The target, an acyl-CoA synthetase from Vibrio (possibly just one domain): MKKLALLTASIIMTSSAFASNITLTEQKNVDLGTFQSKEQALDAGFNLSESLQNMSSSELRAKLGLFTYTNVHDVNIDDSNVVIEEVAYARDDIQYRAILNVDYHFDAMRSND

The starting antibody Fv: VH: QVQLQESGAELVRPGASVKLSCKASGYTITDYIMNWVKQRPGQGLEWIGNIYPADGDTNYNQKFKDKATLTVDKSSNTAYIQLSSPTSEDSAVYYCTREGELEDYWGQGTTLTVSA VL: DIQLTQSPALMSASPGEKVTMTCSASSSIGAIYWYQQKPRSSPKPWIYLAYILASGVPARFSGSGSGTSYSLTISSMEAEDAATYYCQQRYSKPRTFGGGTKLELK

The site was mostly helical, running from target Gln40 to Lys63, with strand residues such as Lys28 and Leu32 and a loop residue, Phe67, alongside. Binder residues carry H: or L: for the heavy or light chain, target residues have no prefix, and numbering is sequential along each chain. All structures and binding effects here were computed rather than measured.

Round 1 was H:E101L in CDR-H3, where the glutamate had a salt bridge to Lys28 and a backbone hydrogen bond with Lys63. Relative to the start, it was predicted to bind far better and was kept. The leucine packed against Lys28, Val30 and Lys63, and the pose shifted. Valine and the aliphatic stems of two lysines probably made this spot greasier than its charges suggested.

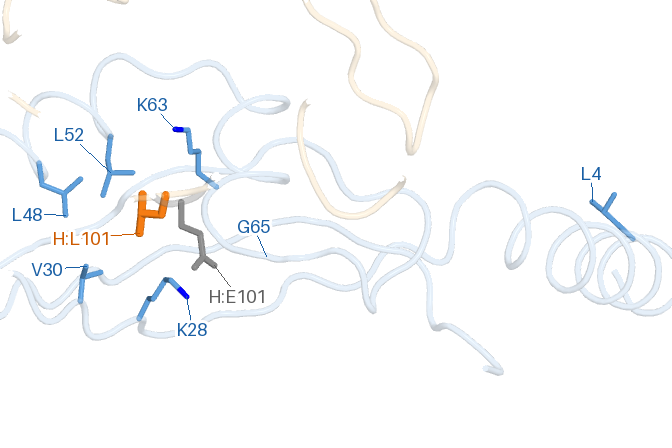
H:E101L, with the old side chain gray, the new one orange, and target residues including Lys28, Val30 and Lys63 blue. The close-ups each come from a single predicted structure, whose polar contacts are dashed; the discussion ignores those that don't recur across predictions.

Round 2 tried H:I33V/L:Y51F. The CDR-H1 isoleucine had touched Ala62, and the CDR-L2 tyrosine Asp43, Ala44 and Asn47. The variant was dropped, with far worse predicted binding. It yielded no reliable pose, so neither the missing methyl nor the missing hydroxyl could be singled out.

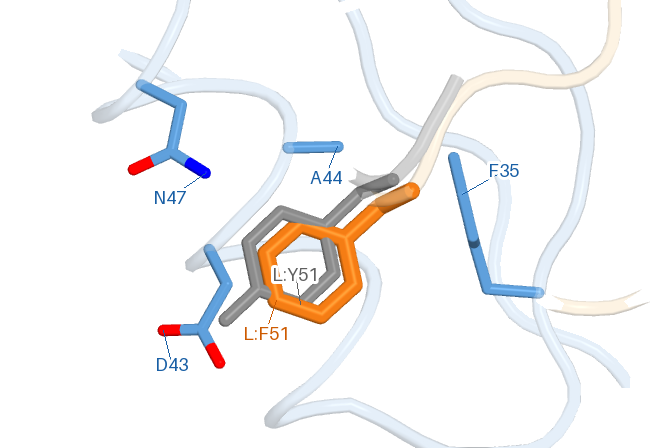
L:Y51F with target Phe35, Asp43, Ala44 and Asn47.

Round 3, L:Y51R, replaced that same tyrosine over Asp43, Ala44 and Asn47. The prediction was essentially no change from the best design so far, so the tyrosine stayed. Arginine formed a salt bridge with Asp43 but lost Asn47, perhaps an even trade.

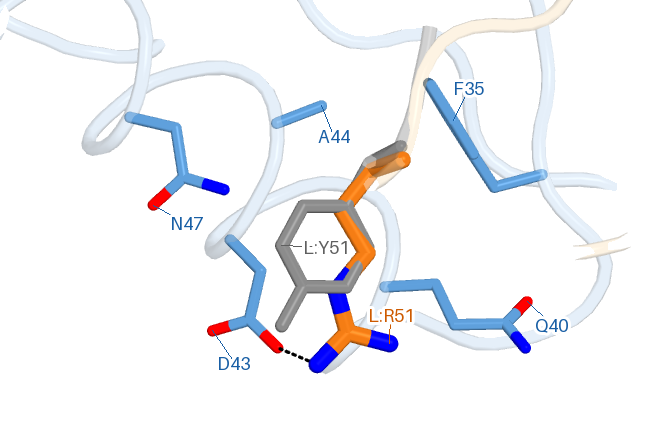
L:Y51R with target Gln40, Asp43, Ala44 and Asn47.

Round 4, H:L101M, changed the leucine lying against Lys28, Val30 and Lys63. The modelled interaction kept about the same strength, and leucine was retained. Methionine also reached Leu48 and Leu52, with its greater flexibility possibly offsetting the extra packing.

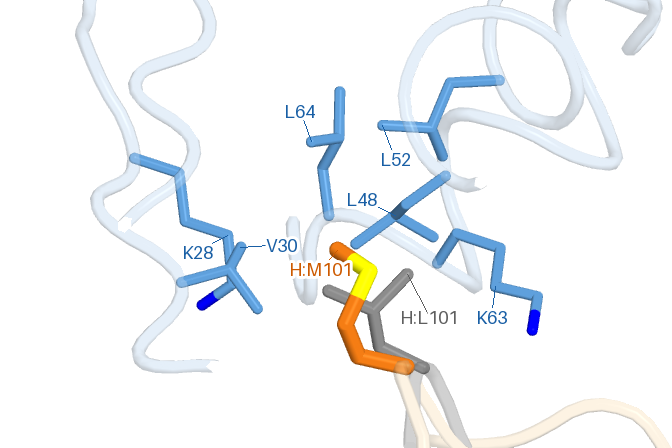
H:L101M with target Lys28, Val30, Leu48 and Leu52.

Round 5, H:I33Y/H:L101D, altered both the Ala62 contact and that leucine. Relative to the best design so far, it was expected to bind far worse, and no dependable pose emerged. A carboxylate beside Val30 could be costly, but the swaps were not separated.

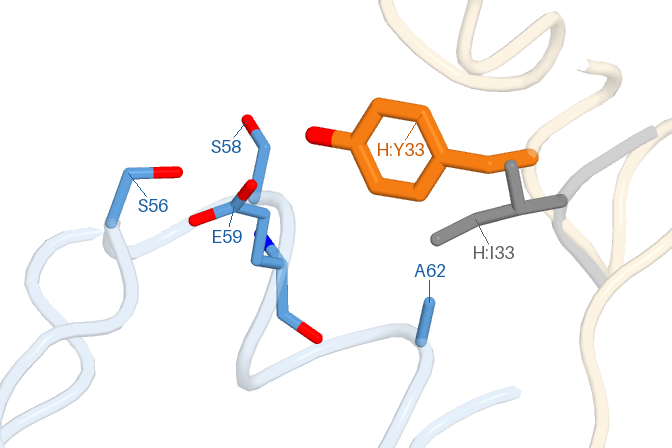
H:I33Y with target Ser58, Glu59 and Ala62.

Round 6, H:E99Y/H:L101D, paired the same aspartate with replacement of a CDR-H3 glutamate salt-bridged to Lys63. This variant was dropped, as its computed binding was far worse. The complex could not be placed with confidence, and the lost charge pair, the lost leucine packing or both may have been responsible.

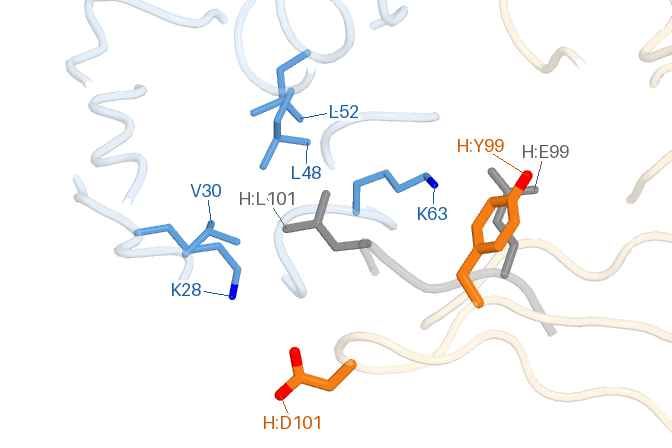
H:E99Y/H:L101D laid onto the earlier design's pose, with target Lys28, Val30 and Lys63.

Round 7 was H:G100N, at a CDR-H3 glycine whose backbone hydrogen-bonded to Lys63. The result was a large predicted regression, without a trustworthy pose. The loop may need a backbone shape that glycine adopts most easily.

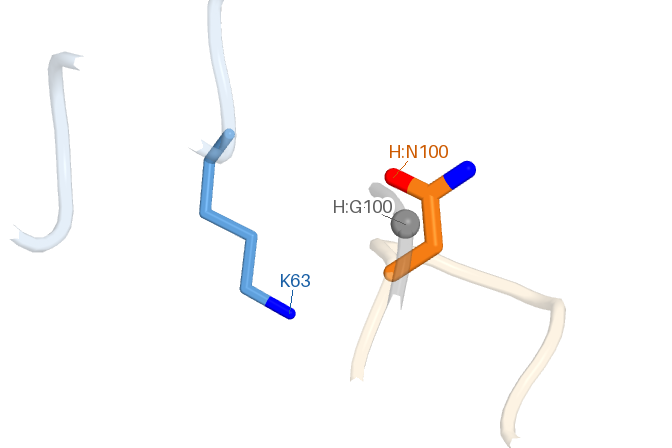
H:G100N with target Lys63.

Round 8, H:G100S, put a smaller side chain on that Lys63-binding backbone. The modelled interaction lost much of its strength. The hydrogen bond survived and contacts even appeared elsewhere, so the contacts did not explain the loss, though loop strain might.

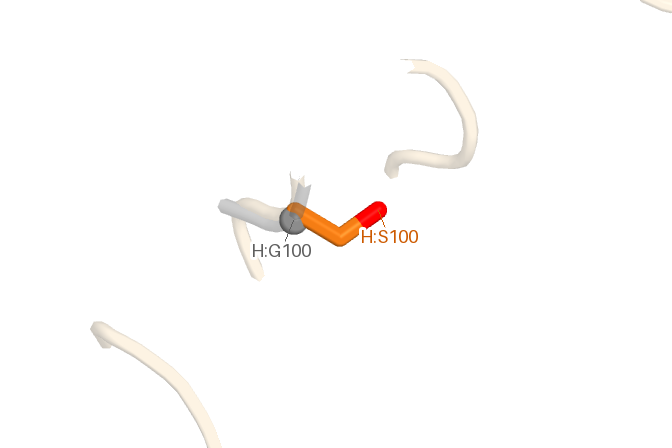
H:G100S in close-up.

Round 9 was H:A54L in CDR-H2, where the alanine had no consistent target contact. Compared with the best design so far, it was predicted to bind better and was carried forward with H:Leu101. The longer side chain reached Arg61 and probably helped by covering its aliphatic stem.

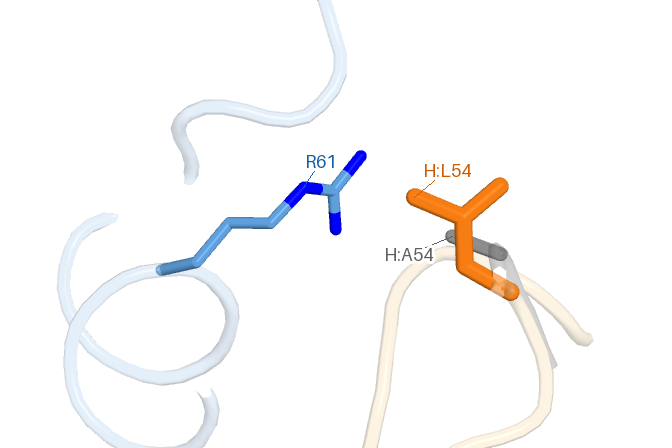
H:A54L with target Arg61.

Round 10 tried H:L101V/L:Y51F. By then the leucine touched Val30 and Lys63, while the tyrosine lay against Gln40, Asp43 and Ala44 and hydrogen-bonded to Asp43. The variant was discarded for far worse predicted binding, with its pose unresolved. Valine has less reach and phenylalanine cannot make that hydrogen bond, so either could have mattered.

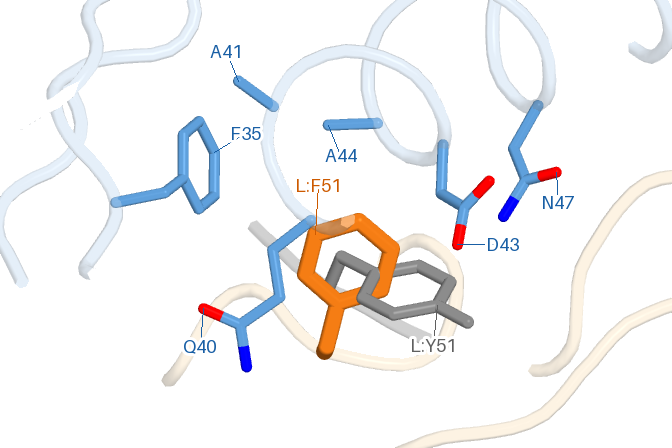
L:Y51F with target Gln40, Asp43 and Ala44.

Round 11, H:I33F/L:Y51R, replaced the isoleucine, then touching Glu59 and Ala62, and the tyrosine bonded to Asp43. It came out as a predicted improvement, and both swaps were kept. H:Phe33 rested against Ser58 and Glu59, while L:Arg51 preserved the tyrosine's packing and formed a salt bridge with Asp43. Arg61 exchanged its H:Leu54 contact for a salt bridge to H:Asp31 and a hydrogen bond to H:Tyr52. The arginine alone had been neutral in an earlier background, so the gain may have come from the phenylalanine or the combination.

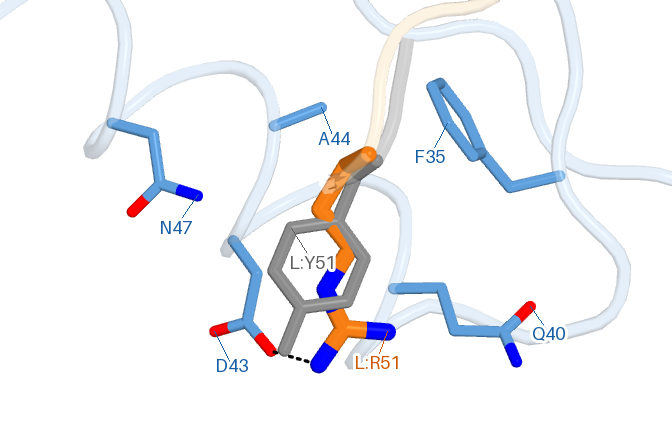
L:Y51R with target Phe35, Gln40, Asp43 and Ala44.

Round 12 was L:G30K, at a CDR-L1 glycine with no regular partner on the target. The computed interaction held about the same strength, and the swap was not adopted. Lysine paired with Glu50 while L:Ala31 lost Asn47. The new salt bridge may barely have repaid the cost of shedding water.

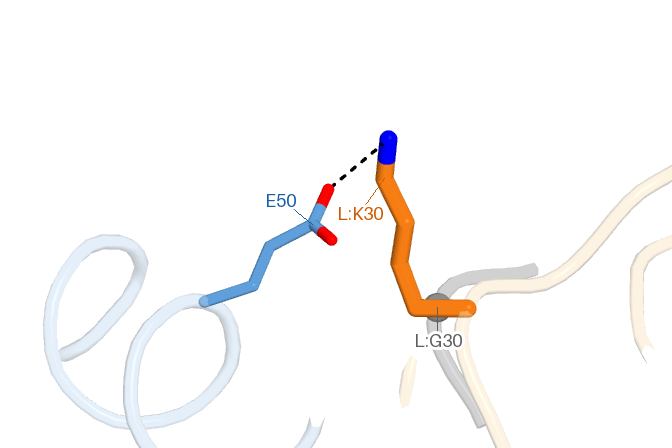
L:G30K with target Glu50.

Round 13, H:D31K, reversed the charge of the CDR-H1 aspartate that paired with Arg61 and touched Phe67. Relative to the best design so far, it was expected to bind worse. Lysine kept the Phe67 contact, but added packing by H:Phe33 and H:Tyr52 apparently could not replace the salt bridge.

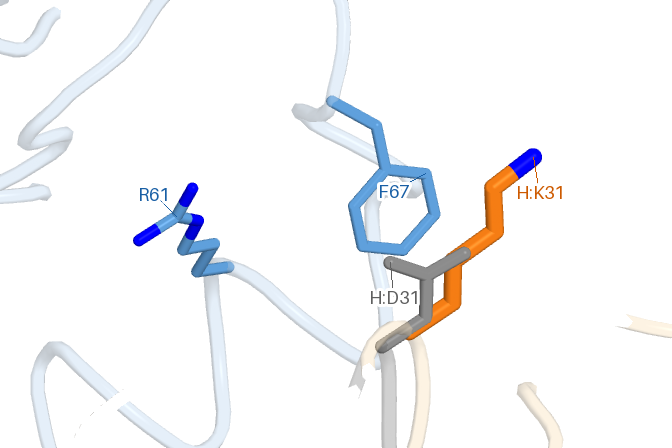
H:D31K with target Arg61 and Phe67.

Round 14, H:F33Y, added a hydroxyl to the ring lying on Ser58 and Glu59. The variant was dropped, with far weaker predicted binding. Tyrosine touched the same residues, but nearby contacts rearranged and the salt bridge between H:Asp31 and Arg61 disappeared. A poorly accommodated hydroxyl was a plausible cause.

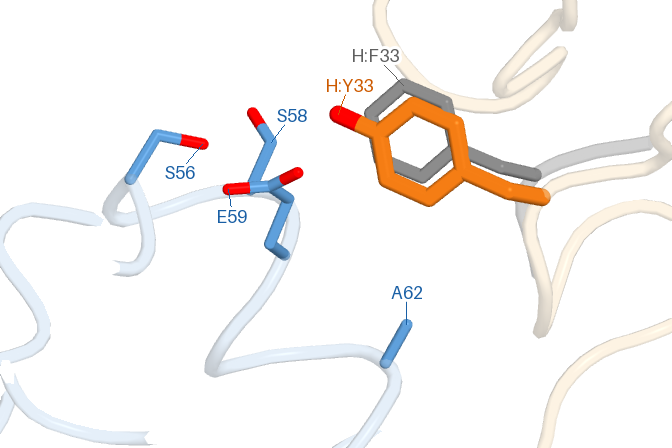
H:F33Y with target Ser56, Ser58, Glu59 and Ala62.

Round 15, H:F33L, removed the ring from Ser58 and Glu59 altogether. The prediction showed no real change, so phenylalanine stayed. Leucine packed against Glu59 and Ala62, suggesting that aromaticity was optional. The H:Asp31 salt bridge vanished here too, so its loss alone was unlikely to explain the tyrosine result.

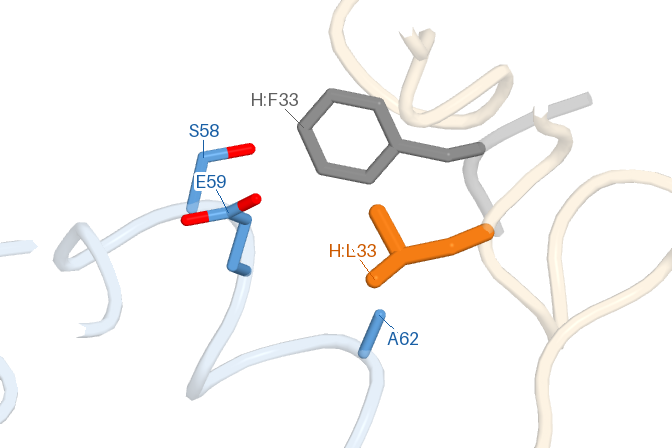
H:F33L with target Ser58, Glu59 and Ala62.

Round 16, H:G100P, returned to the glycine hydrogen-bonded to Lys63. The modelled interaction weakened sharply against the best design so far. A backbone bond to Lys63 persisted, although H:Asp31 lost its pairing with Arg61. Together with asparagine and serine, proline pointed to a need for glycine's small size or backbone freedom.

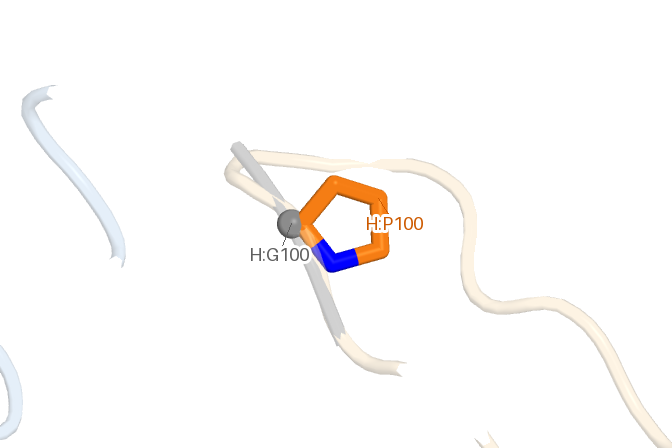
H:G100P in close-up.

Round 17, H:D31I, put a hydrophobic residue in place of the aspartate contacting Arg61 and Phe67. Relative to the best design so far, it was predicted to bind far worse. Isoleucine still touched Phe67, but the salt bridge went, H:Tyr32 lost Phe67 and H:Tyr52 lost Ser58. Those extra losses might explain why it fared worse than lysine, although H:F33L had tolerated them.

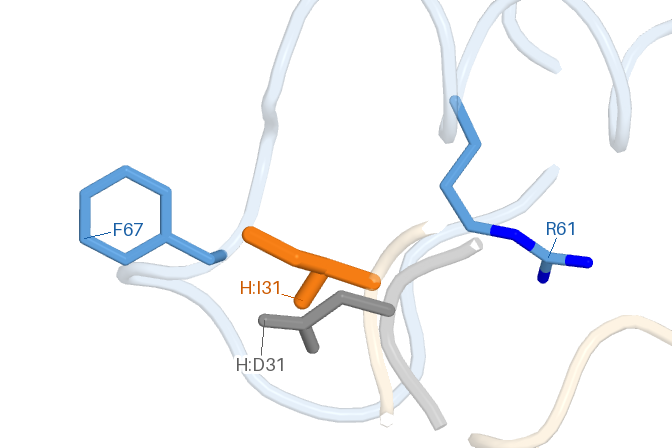
H:D31I with target Arg61 and Phe67.

The best design overall carried H:I33F/H:A54L/H:E101L/L:Y51R and was predicted to bind far better than the start, with a confidently modelled interface.

Its sequence: VH: QVQLQESGAELVRPGASVKLSCKASGYTITDYFMNWVKQRPGQGLEWIGNIYPLDGDTNYNQKFKDKATLTVDKSSNTAYIQLSSPTSEDSAVYYCTREGLLEDYWGQGTTLTVSA VL: DIQLTQSPALMSASPGEKVTMTCSASSSIGAIYWYQQKPRSSPKPWIYLARILASGVPARFSGSGSGTSYSLTISSMEAEDAATYYCQQRYSKPRTFGGGTKLELK

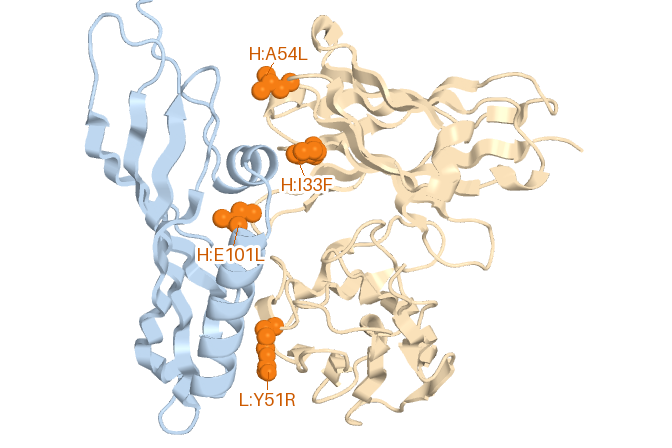
The whole final complex, with the target pale blue, the binder pale orange and the side chains that differ from the start as orange spheres.

For this target, the predictions most clearly favored leucine or methionine at H:101, against Val30 and the neighboring lysines, with glycine at H:100 bonding to Lys63 through its backbone. Along the helix from Ser58 to Ala62, they favored phenylalanine or leucine at H:33 and aspartate at H:31 to face Arg61. Leucine beat alanine at H:54, although its direct contact did not persist. On the light chain, L:Leu49 and L:Ile52 supplied nonpolar packing, and L:51 suited arginine or tyrosine, each able to cover Ala44 and make a polar contact with Asp43.

The predictions argued against replacing H:Gly100, removing the acid at H:31 or putting tyrosine at H:33. Aspartate or valine at H:101, valine at H:33, tyrosine at H:99 and phenylalanine at L:51 appeared only in unfavorable pairs, so the case against each was less certain. An added salt bridge alone was not enough to improve predicted binding.